Q: The target is a DUF1048 domain-containing protein from Enterococcus: MGIQQMIDEKKEWRVHMIRVKSLPKDYQIVYKEIQKYFFKVAPIGVTEKDGVLSELVELFEEGAQSGKTVLDITGEDVALFADQLIEGKPTLIENRQMKQAH

The starting antibody Fv is: VH: EVQLVESGGGLVQPGGSLRLSCAASGFNLGDYYIHWVRQAPGKGLEWVARIGLRLNLPRYADSVKGRFTISADTSKNTAYLQMNSLRAEDTAVYYCAKQPEYMDTELPDVWGQGTLVTVSS VL: DIQMTQSPSSLSASVGDRVTITCRASQDLNITGINLLAWYQQKPGKAPKLLIYWGSTLQSGVPSRFSGSGSGTDFTLTISSLQPEDFATYYCQQALRLPITFGQGTKVEIK

Co-folded model of the target and the binder:
């Protein structure tokens, strides 16, 4: 990883967090719970090389712009929603299954 | 060498369909954002569609919603643009492009050579 | 949608000239000090080539005679000493939100 790539990654994260902070409070709370959940069930690479959080923020921005609450987007079972977000990631799913005993 | 190669362009009548392919080499497609961007003859660049392949979430320009479908087959390392109900204004060179794996900001850095789609009676 | 307006539409210049191209966005492109703006070069029959991103960061392999400046809504691409290979059309692009949008292009012709 070159020095410019590290600078670019930091800039990407700063932009991402501003987008999160611009969401309504209910969306911010659920975003943080999903982020913690992803760290717990798929600690390898989910937040580092994976665009899942960026695409999550995009879904939340769209929901907020439409006047929906965050639970209108995720449903009442937020953990199920989070699982569905990562369902297309076999490595993440496999890692989560191996680690669920904790 | 990182490379994208479009194919599938050609002459089609209005109302027809065409599927474009974007074959990737030198990297694995499945962790990237892939765009289609088009350029009508003598005109500027127009974004058409993007797919985030981590969550398989497509996005479309309003001008193509409901008519075009972006997709990918990661086992073939290839993205696609299915174009239905084609119109004369869809005539353009179609480019596929990718962003760096670590970037979510829409900054396509590697582009294919383009494939020409002509919609004419 | 964010409109991007370039000026001029075309220009003619001599080898060695300093060339400036401007781009105006209909909305502020600055997020926390980061400008979500890119510049591309396109030669006839070729795909666009990324020159500059984040408003002023030079893409790897791009000659240092290219530079980007500006912030917010007003941006400038500068070629400090025009070379024969710089004959091309230049586009700005905003990356703040979808749909991504491009300026209409500036054609640079070498006299």
């Amino acid at each position: 990883m070159g020095i410019q790539q590290m600078i670019d990654e930091k800039k990407e994260w700063r932009v991402h967090m501003i987008r999160v902070k611009s969401l309504p409070k209910d969306y911010q709370i659920v975003y943080k719970e999903i982020q913690k959940y992803f760290f717990k069930v798929a600690p390898i690479g989910v937040t580092e090389k994976d665009g899942v959080l960026s695409e999550l923020v995009e879904l939340f921005e769209e929901g907020a712009q439409s006047g929906k609450t965050v639970l209108d987007i995720t449903g009442e079972d937020v953990a199920l929603f989070a699982d569905q977000l990562i369902e297309g990631k076999p490595t993440l799913i496999e890692n989560r299954q191996m680690k669920q005993a904790h | 060498e990182v490379q994208l190669v479009e194919s599938g362009g050609g002459l089609v009548q209005p109302g027809g369909s065409l599927r474009l392919s974007c074959a990737a080499s030198g990297f694995n497609l499945g962790d990237y954002y892939i765009h289609w961007v088009r350029q009508a003859p003598g005109k500027g660049l127009e974004w058409v569609a993007r797919i985030g392949l981590r969550l398989n979430l497509p996005r479309y320009a309003d001008s193509v919603k409901g008519r075009f479908t972006i997709s990918a087959d990661t086992s073939k390392n290839t993205a696609y643009l299915q174009m239905n109900s084609l119109r004369a204004e869809d005539t353009a060179v179609y480019y596929c492009a990718k962003q760096p794996e670590y970037m979510d900001t829409e900054l396509p850095d590697v582009w294919g050579q383009g494939t020409l789609v002509t919609v004419s009676s | 949608d964010i409109q991007m307006t370039q000026s001029p539409s075309s220009l003619s210049a001599s080898v060695g000239d300093r060339v400036t191209i401007t781009c105006r966005a209909s909305q502020d492109l600055n997020i926390t000090g980061i400008n979500l703006l890119a510049w591309y070069q396109q030669k006839p029959g070729k795909a666009p080539k990324l020159l500059i991103y984040w408003g002023s960061t030079l893409q790897s392999g791009v000659p240092s005679r290219f530079s980007g400046s500006g912030s917010g809504t007003d941006f400038t691409l500068t070629i400090s000493s025009l070379q024969p290979e710089d004959f091309a059309t230049y586009y700005c692009q905003q990356a703040l939100r979808l749909p991504i949008t491009f300026g209409q292009g500036t054609k640079v012709e070498i006299k």

A: Every structure and every effect on binding here comes from computation, not measurement.

Q: Numbering each chain sequentially, with H: and L: for the heavy and light chains and no prefix for the target, what does H:R50N + L:T32E + L:Y53K do?

A: H:R50 starts in a salt bridge with E58, L:T32 has a backbone hydrogen bond with R14 and rests on I18, and L:Y53 hydrogen-bonds to D8. Predicted binding is far weaker. The variant has no reliable pose, so the cause is unclear.

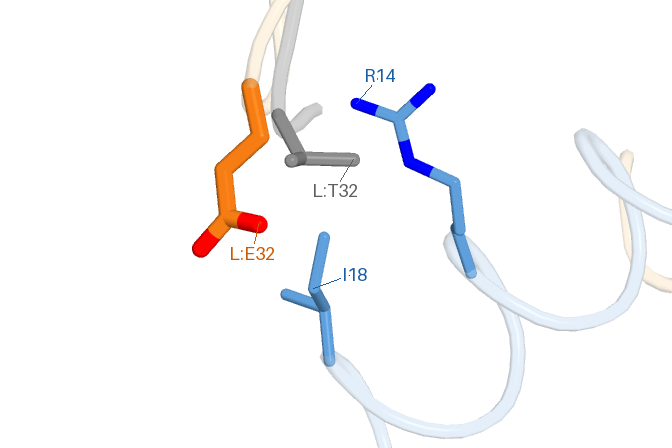
L:T32E beside R14 and I18, with the old side chain gray, the new one orange and target residues blue. Here and below, any dashes link polar atoms that lie close in one sampled model; some don't hold up in repeat predictions, and the text doesn't count them.

Q: And H:Y33I + H:L53F + H:L55M?

A: H:Y33 lies against E55, H:L53 grazes it, and H:L55 touches E55 and L85. The variant ranks lower. The methionine adds L56 and L59, but H:I33 has no steady contact and H:R59 loses its salt bridge with E62. The losses may outweigh the gains.

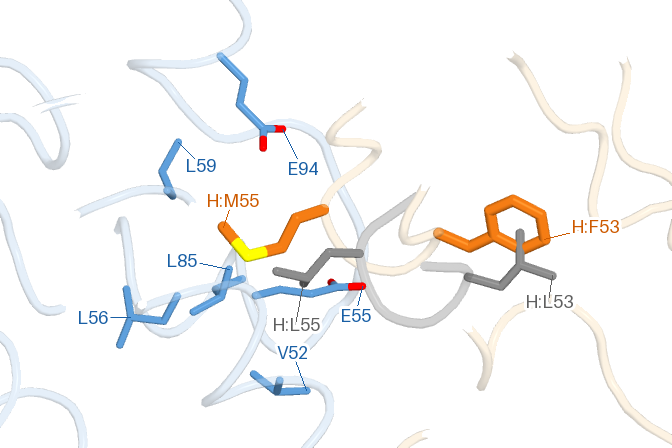
H:L55M and H:L53F near E55, L56, L59 and L85.

Q: What about L:I34V alone?

A: L:I34, in CDR-L1, sits against K11 and R14. The change is predicted to be tolerated, without gain, so the starting design stays the incumbent. Valine keeps K11 and swaps R14 for V15, apparently an even trade.

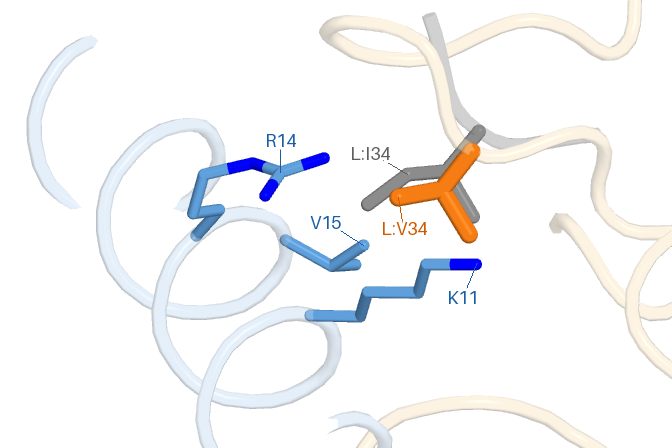
L:I34V among K11, R14 and V15.

Q: How does H:R54I fare?

A: This CDR-H2 arginine hydrogen-bonds to the K49 backbone and touches D50, G51 and the similarly charged K89. Predicted affinity increases, making this the incumbent. Isoleucine nestles against G51, V52 and E55, with a backbone hydrogen bond to E55, while H:Y33 gains a hydrogen bond to S54. Nonpolar packing and relief from repulsion by K89 probably both help.

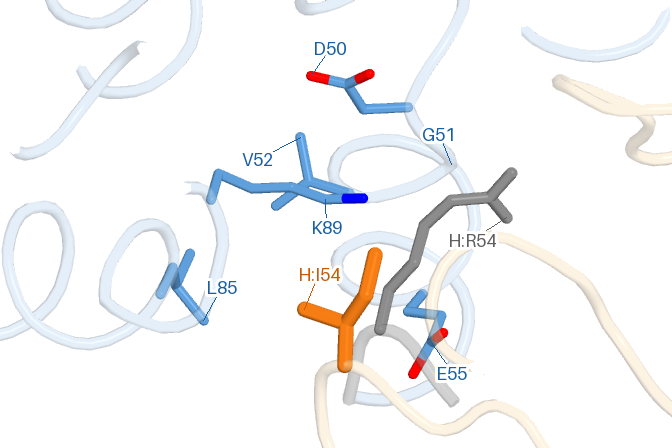
H:R54I near G51, V52, E55 and K89, with the old binder superimposed on the new pose.

Q: What happens with H:T105E + L:T32S?

A: H:T105, in CDR-H3, hydrogen-bonds to E12 through backbone and side chain and touches V15. L:T32 bonds to R14 and leans on I18. The pair is predicted to be severely damaging, leaving no dependable pose. Glutamate may repel E12, and serine lacks a methyl group for packing, but their effects cannot be separated.

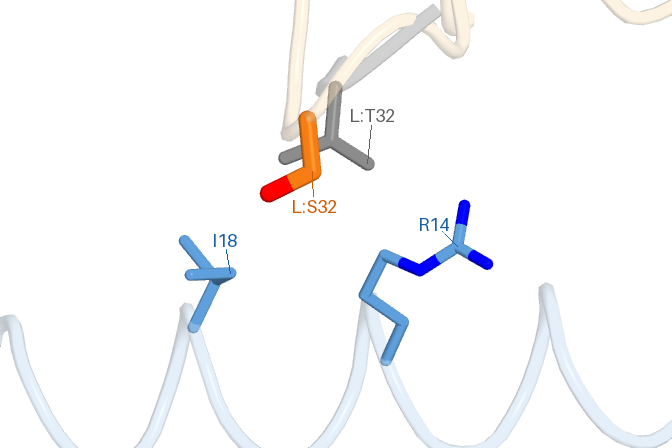
L:T32S beside R14 and I18.

Q: And H:D31S + L:R97P?

A: H:D31, in CDR-H1, forms a salt bridge with K89, while L:R97, in CDR-L3, has no lasting target contact. Predicted binding is stronger, and both changes join the incumbent. Neither new residue steadily touches the target, so the contacts do not explain the gain.

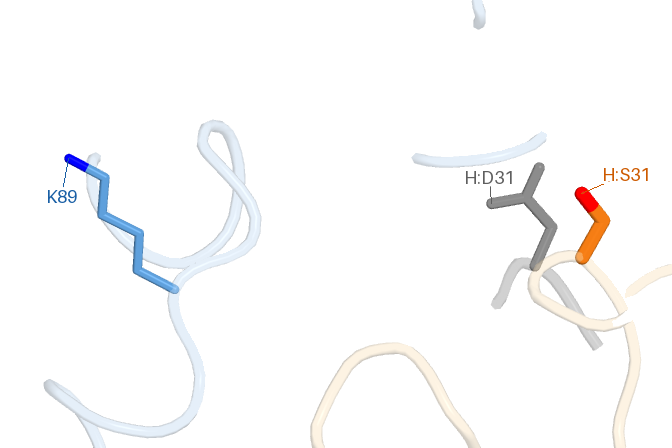
H:D31S shown with K89.

Q: What does H:T105V + L:Y53Q do?

A: H:T105 bonds to E12, and the framework residue L:Y53 both bonds to D8 and lies against it. Predicted affinity decreases. Valine keeps V15 but loses the E12 hydrogen bonds, while glutamine keeps a bond to D8 without the packing. The threonine hydroxyl, the tyrosine ring or both probably matter.

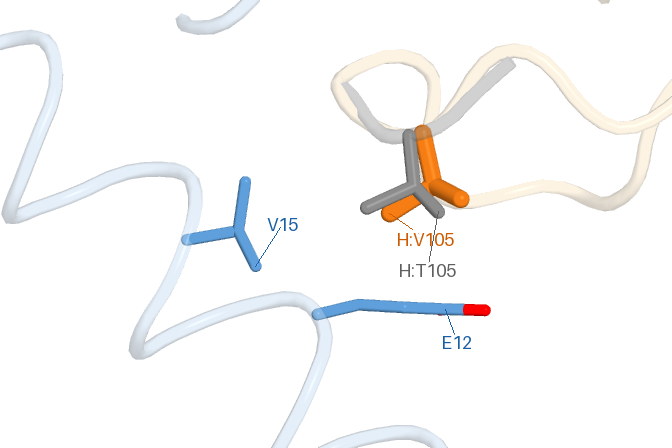
H:T105V beside E12 and V15.

Q: How about L:I34D + L:T57Y?

A: L:I34 now spans K11, R14 and V15, and L:T57, in CDR-L2, touches Q4. This ranks lower than the incumbent. Aspartate forms a salt bridge with K11, which the tyrosine also reaches, but position 34 leaves R14 and V15, and L:T32 loses its bonds to R14. The new charge pair seems a poor substitute for that grip on the helix.

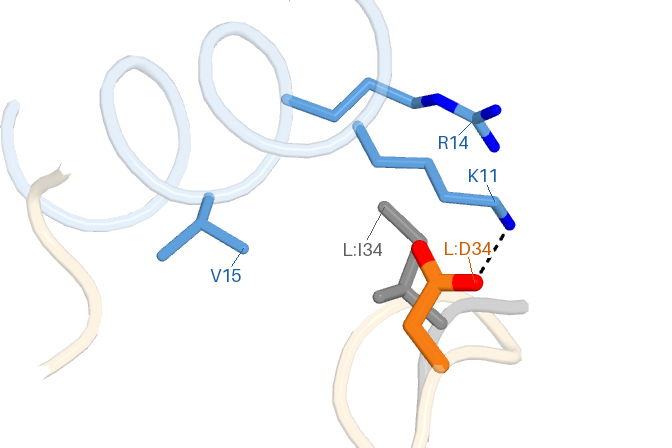
L:I34D near K11, R14 and V15.

Q: And H:E101S + L:I34V?

A: H:E101, in CDR-H3, only brushes T47, and L:I34 covers K11, R14 and V15. Predicted binding is essentially unchanged, so the incumbent stays. Serine also brushes T47, and valine again holds K11 and V15, suggesting that a smaller nonpolar side chain suffices there.

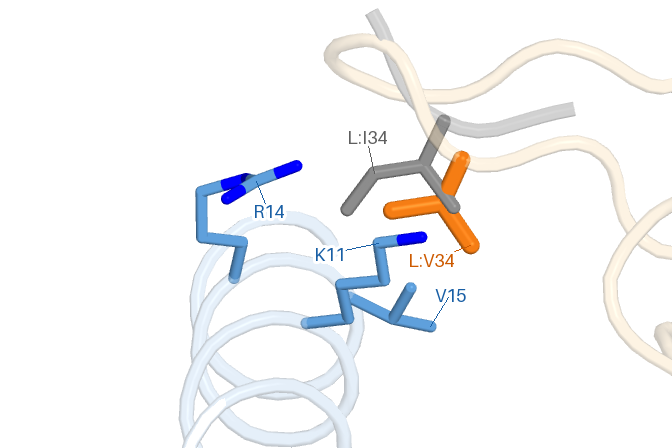
L:I34V with K11, R14 and V15.

Q: What comes of H:I54D?

A: H:I54 fits against G51, V52 and E55. Predicted affinity decreases sharply, and no convincing pose emerges. Aspartate probably sacrifices nonpolar packing while bringing negative charge toward E55 and its acidic neighbors.

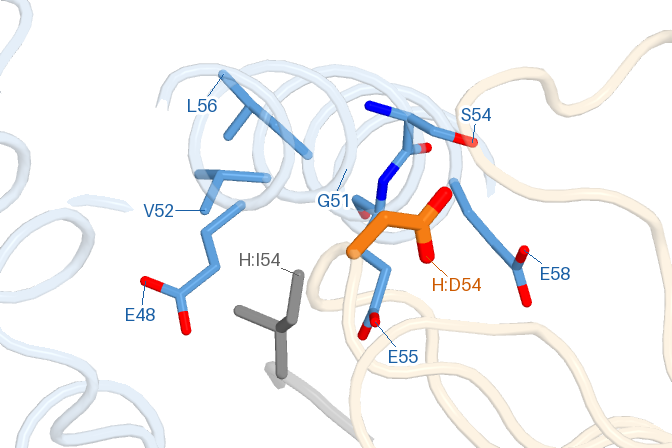
H:I54D near G51, V52 and E55, with the variant superimposed on the earlier pose.

Q: And H:Y33F + H:G52S + L:I31S?

A: H:Y33 hydrogen-bonds to S54 and contacts E55, H:G52 skims E55, and L:I31 meets I18. The variant ranks far lower, with its placement uncertain. Removing the tyrosine hydroxyl, crowding position 52 or losing nonpolar contact with I18 could each contribute.

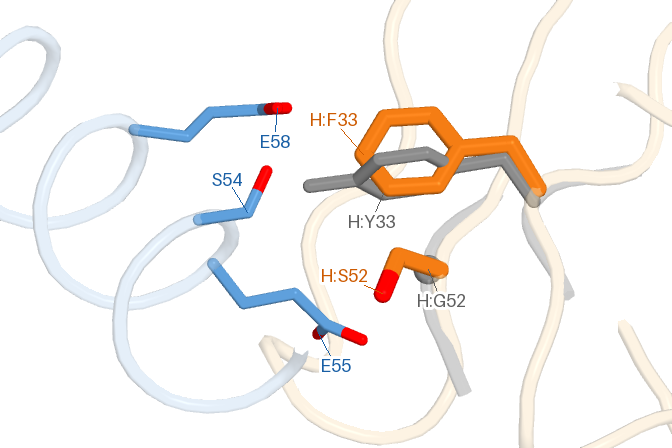
H:Y33F and H:G52S near S54, E55 and E58, with the variant overlaid on the earlier pose.

Q: What about H:P100A + H:E101S + H:M103G?

A: Within CDR-H3, H:P100 has no steady contact, H:E101 grazes T47, and H:M103 rests on E12. The combination is predicted to be advantageous and becomes the incumbent. Serine and glycine only skim E12, glycine also skims S54, and L:W54 gains a hydrogen bond to D8. A more flexible loop may settle better, but the contacts give no clear explanation and no single change can take the credit.

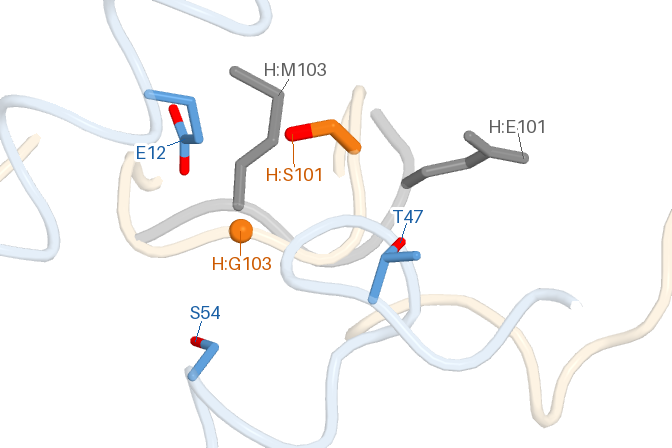
H:M103G and H:E101S near E12, T47 and S54.

Q: How does H:Y33E + H:I54V + H:R59Y do?

A: H:Y33 engages S54 and E55, H:I54 covers G51, V52 and E55, and H:R59 forms a salt bridge with E58. Predicted binding is much weaker, and the pose shifts. Valine keeps the isoleucine's contacts, but H:E33 sits near E55 and E58, and H:Y59 cannot form the salt bridge. A poorer charge match with this acidic helix is the likely cause.

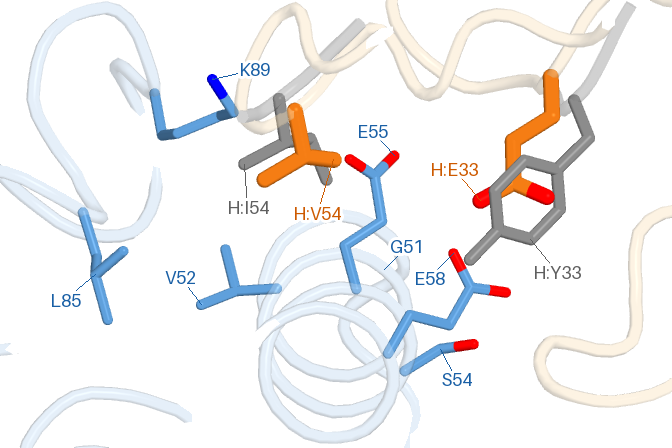
H:I54V and H:Y33E near G51, V52, S54, E55 and E58.

Q: And H:G52A + H:L53T?

A: In CDR-H2, H:G52 just reaches E55, and H:L53 makes a backbone hydrogen bond to it. Predicted affinity decreases. Threonine keeps that bond and alanine presses on E55, but H:Y33 no longer rests on S54, and L:W54 loses its bond to D8. The added methyl may nudge the interface, though losing the leucine could also matter.

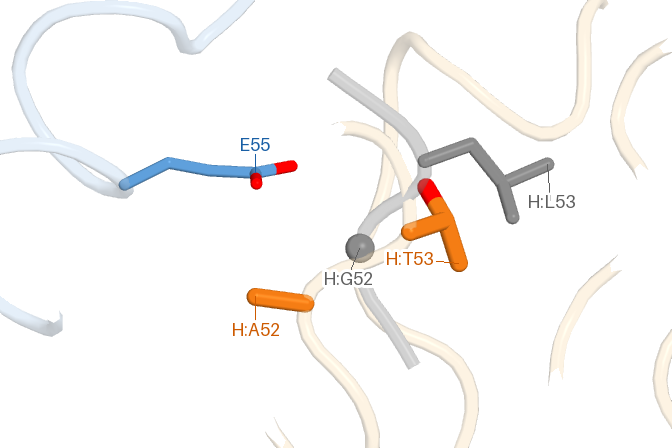
H:L53T and H:G52A beside E55.

Q: What does H:G30R + H:G52A do?

A: H:G30, in CDR-H1, has no stable contact, and H:G52 lightly touches E55. The variant ranks lower. Arginine bonds to the G88 backbone but approaches the positive K89. Alanine again meets E55, while H:Y33 loses S54 and H:Y102 loses its hydrogen bond to E55. Crowding at position 52 would fit every variant changed there, though none isolates it.

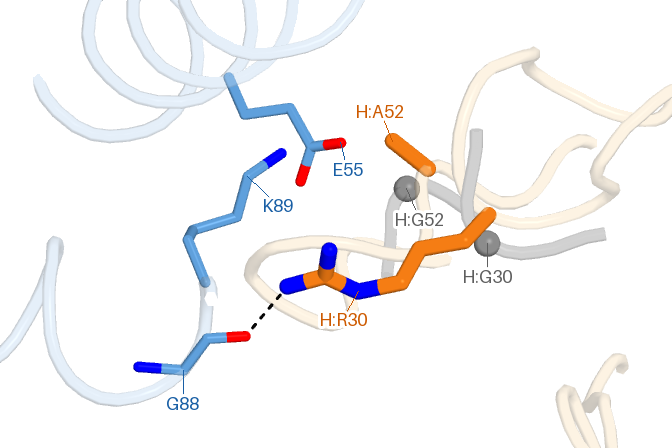
H:G30R and H:G52A near E55, G88 and K89.

Q: Which design is best overall?

A: The incumbent carrying H:D31S + H:R54I + H:P100A + H:E101S + H:M103G + L:R97P ranks far higher than the start and has a confidently predicted interface.

Its sequence is: VH: EVQLVESGGGLVQPGGSLRLSCAASGFNLGSYYIHWVRQAPGKGLEWVARIGLILNLPRYADSVKGRFTISADTSKNTAYLQMNSLRAEDTAVYYCAKQASYGDTELPDVWGQGTLVTVSS VL: DIQMTQSPSSLSASVGDRVTITCRASQDLNITGINLLAWYQQKPGKAPKLLIYWGSTLQSGVPSRFSGSGSGTDFTLTISSLQPEDFATYYCQQALPLPITFGQGTKVEIK

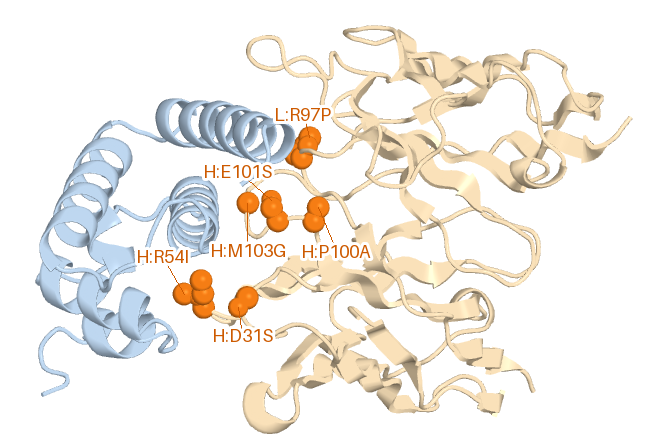
The whole final complex, with the target pale blue, the binder pale orange and side chains that differ from the start as orange spheres.

Q: What does this target want from a binder?

A: Along the acidic helix around E55, the predictions favor a nonpolar side chain at H:54, the clearest lesson from single changes. Beside it, H:L55 and H:L57 cover L59, the CDR-H2 backbone bonds to E55, H:Y33 bonds to S54, and H:R50 and H:R59 supply positive charge for E58.

Along the helix from D8 to R19, the favored design has H:T105 bonding to E12, H:D104 pairing with R19, L:T32 bonding to R14, and the aromatic L:Y53 and L:W54 bonding to D8. Nonpolar contact comes from L:I31 on I18 and from isoleucine or valine at L:34. Small residues at H:100, H:101 and H:103 are favored as a group.

The predictions argue against arginine and especially aspartate at H:54. Less certainly, since the changes come in combinations, they disfavor acids at H:33, H:105, L:32 and L:34, removing the arginines that face E58, and enlarging H:G52.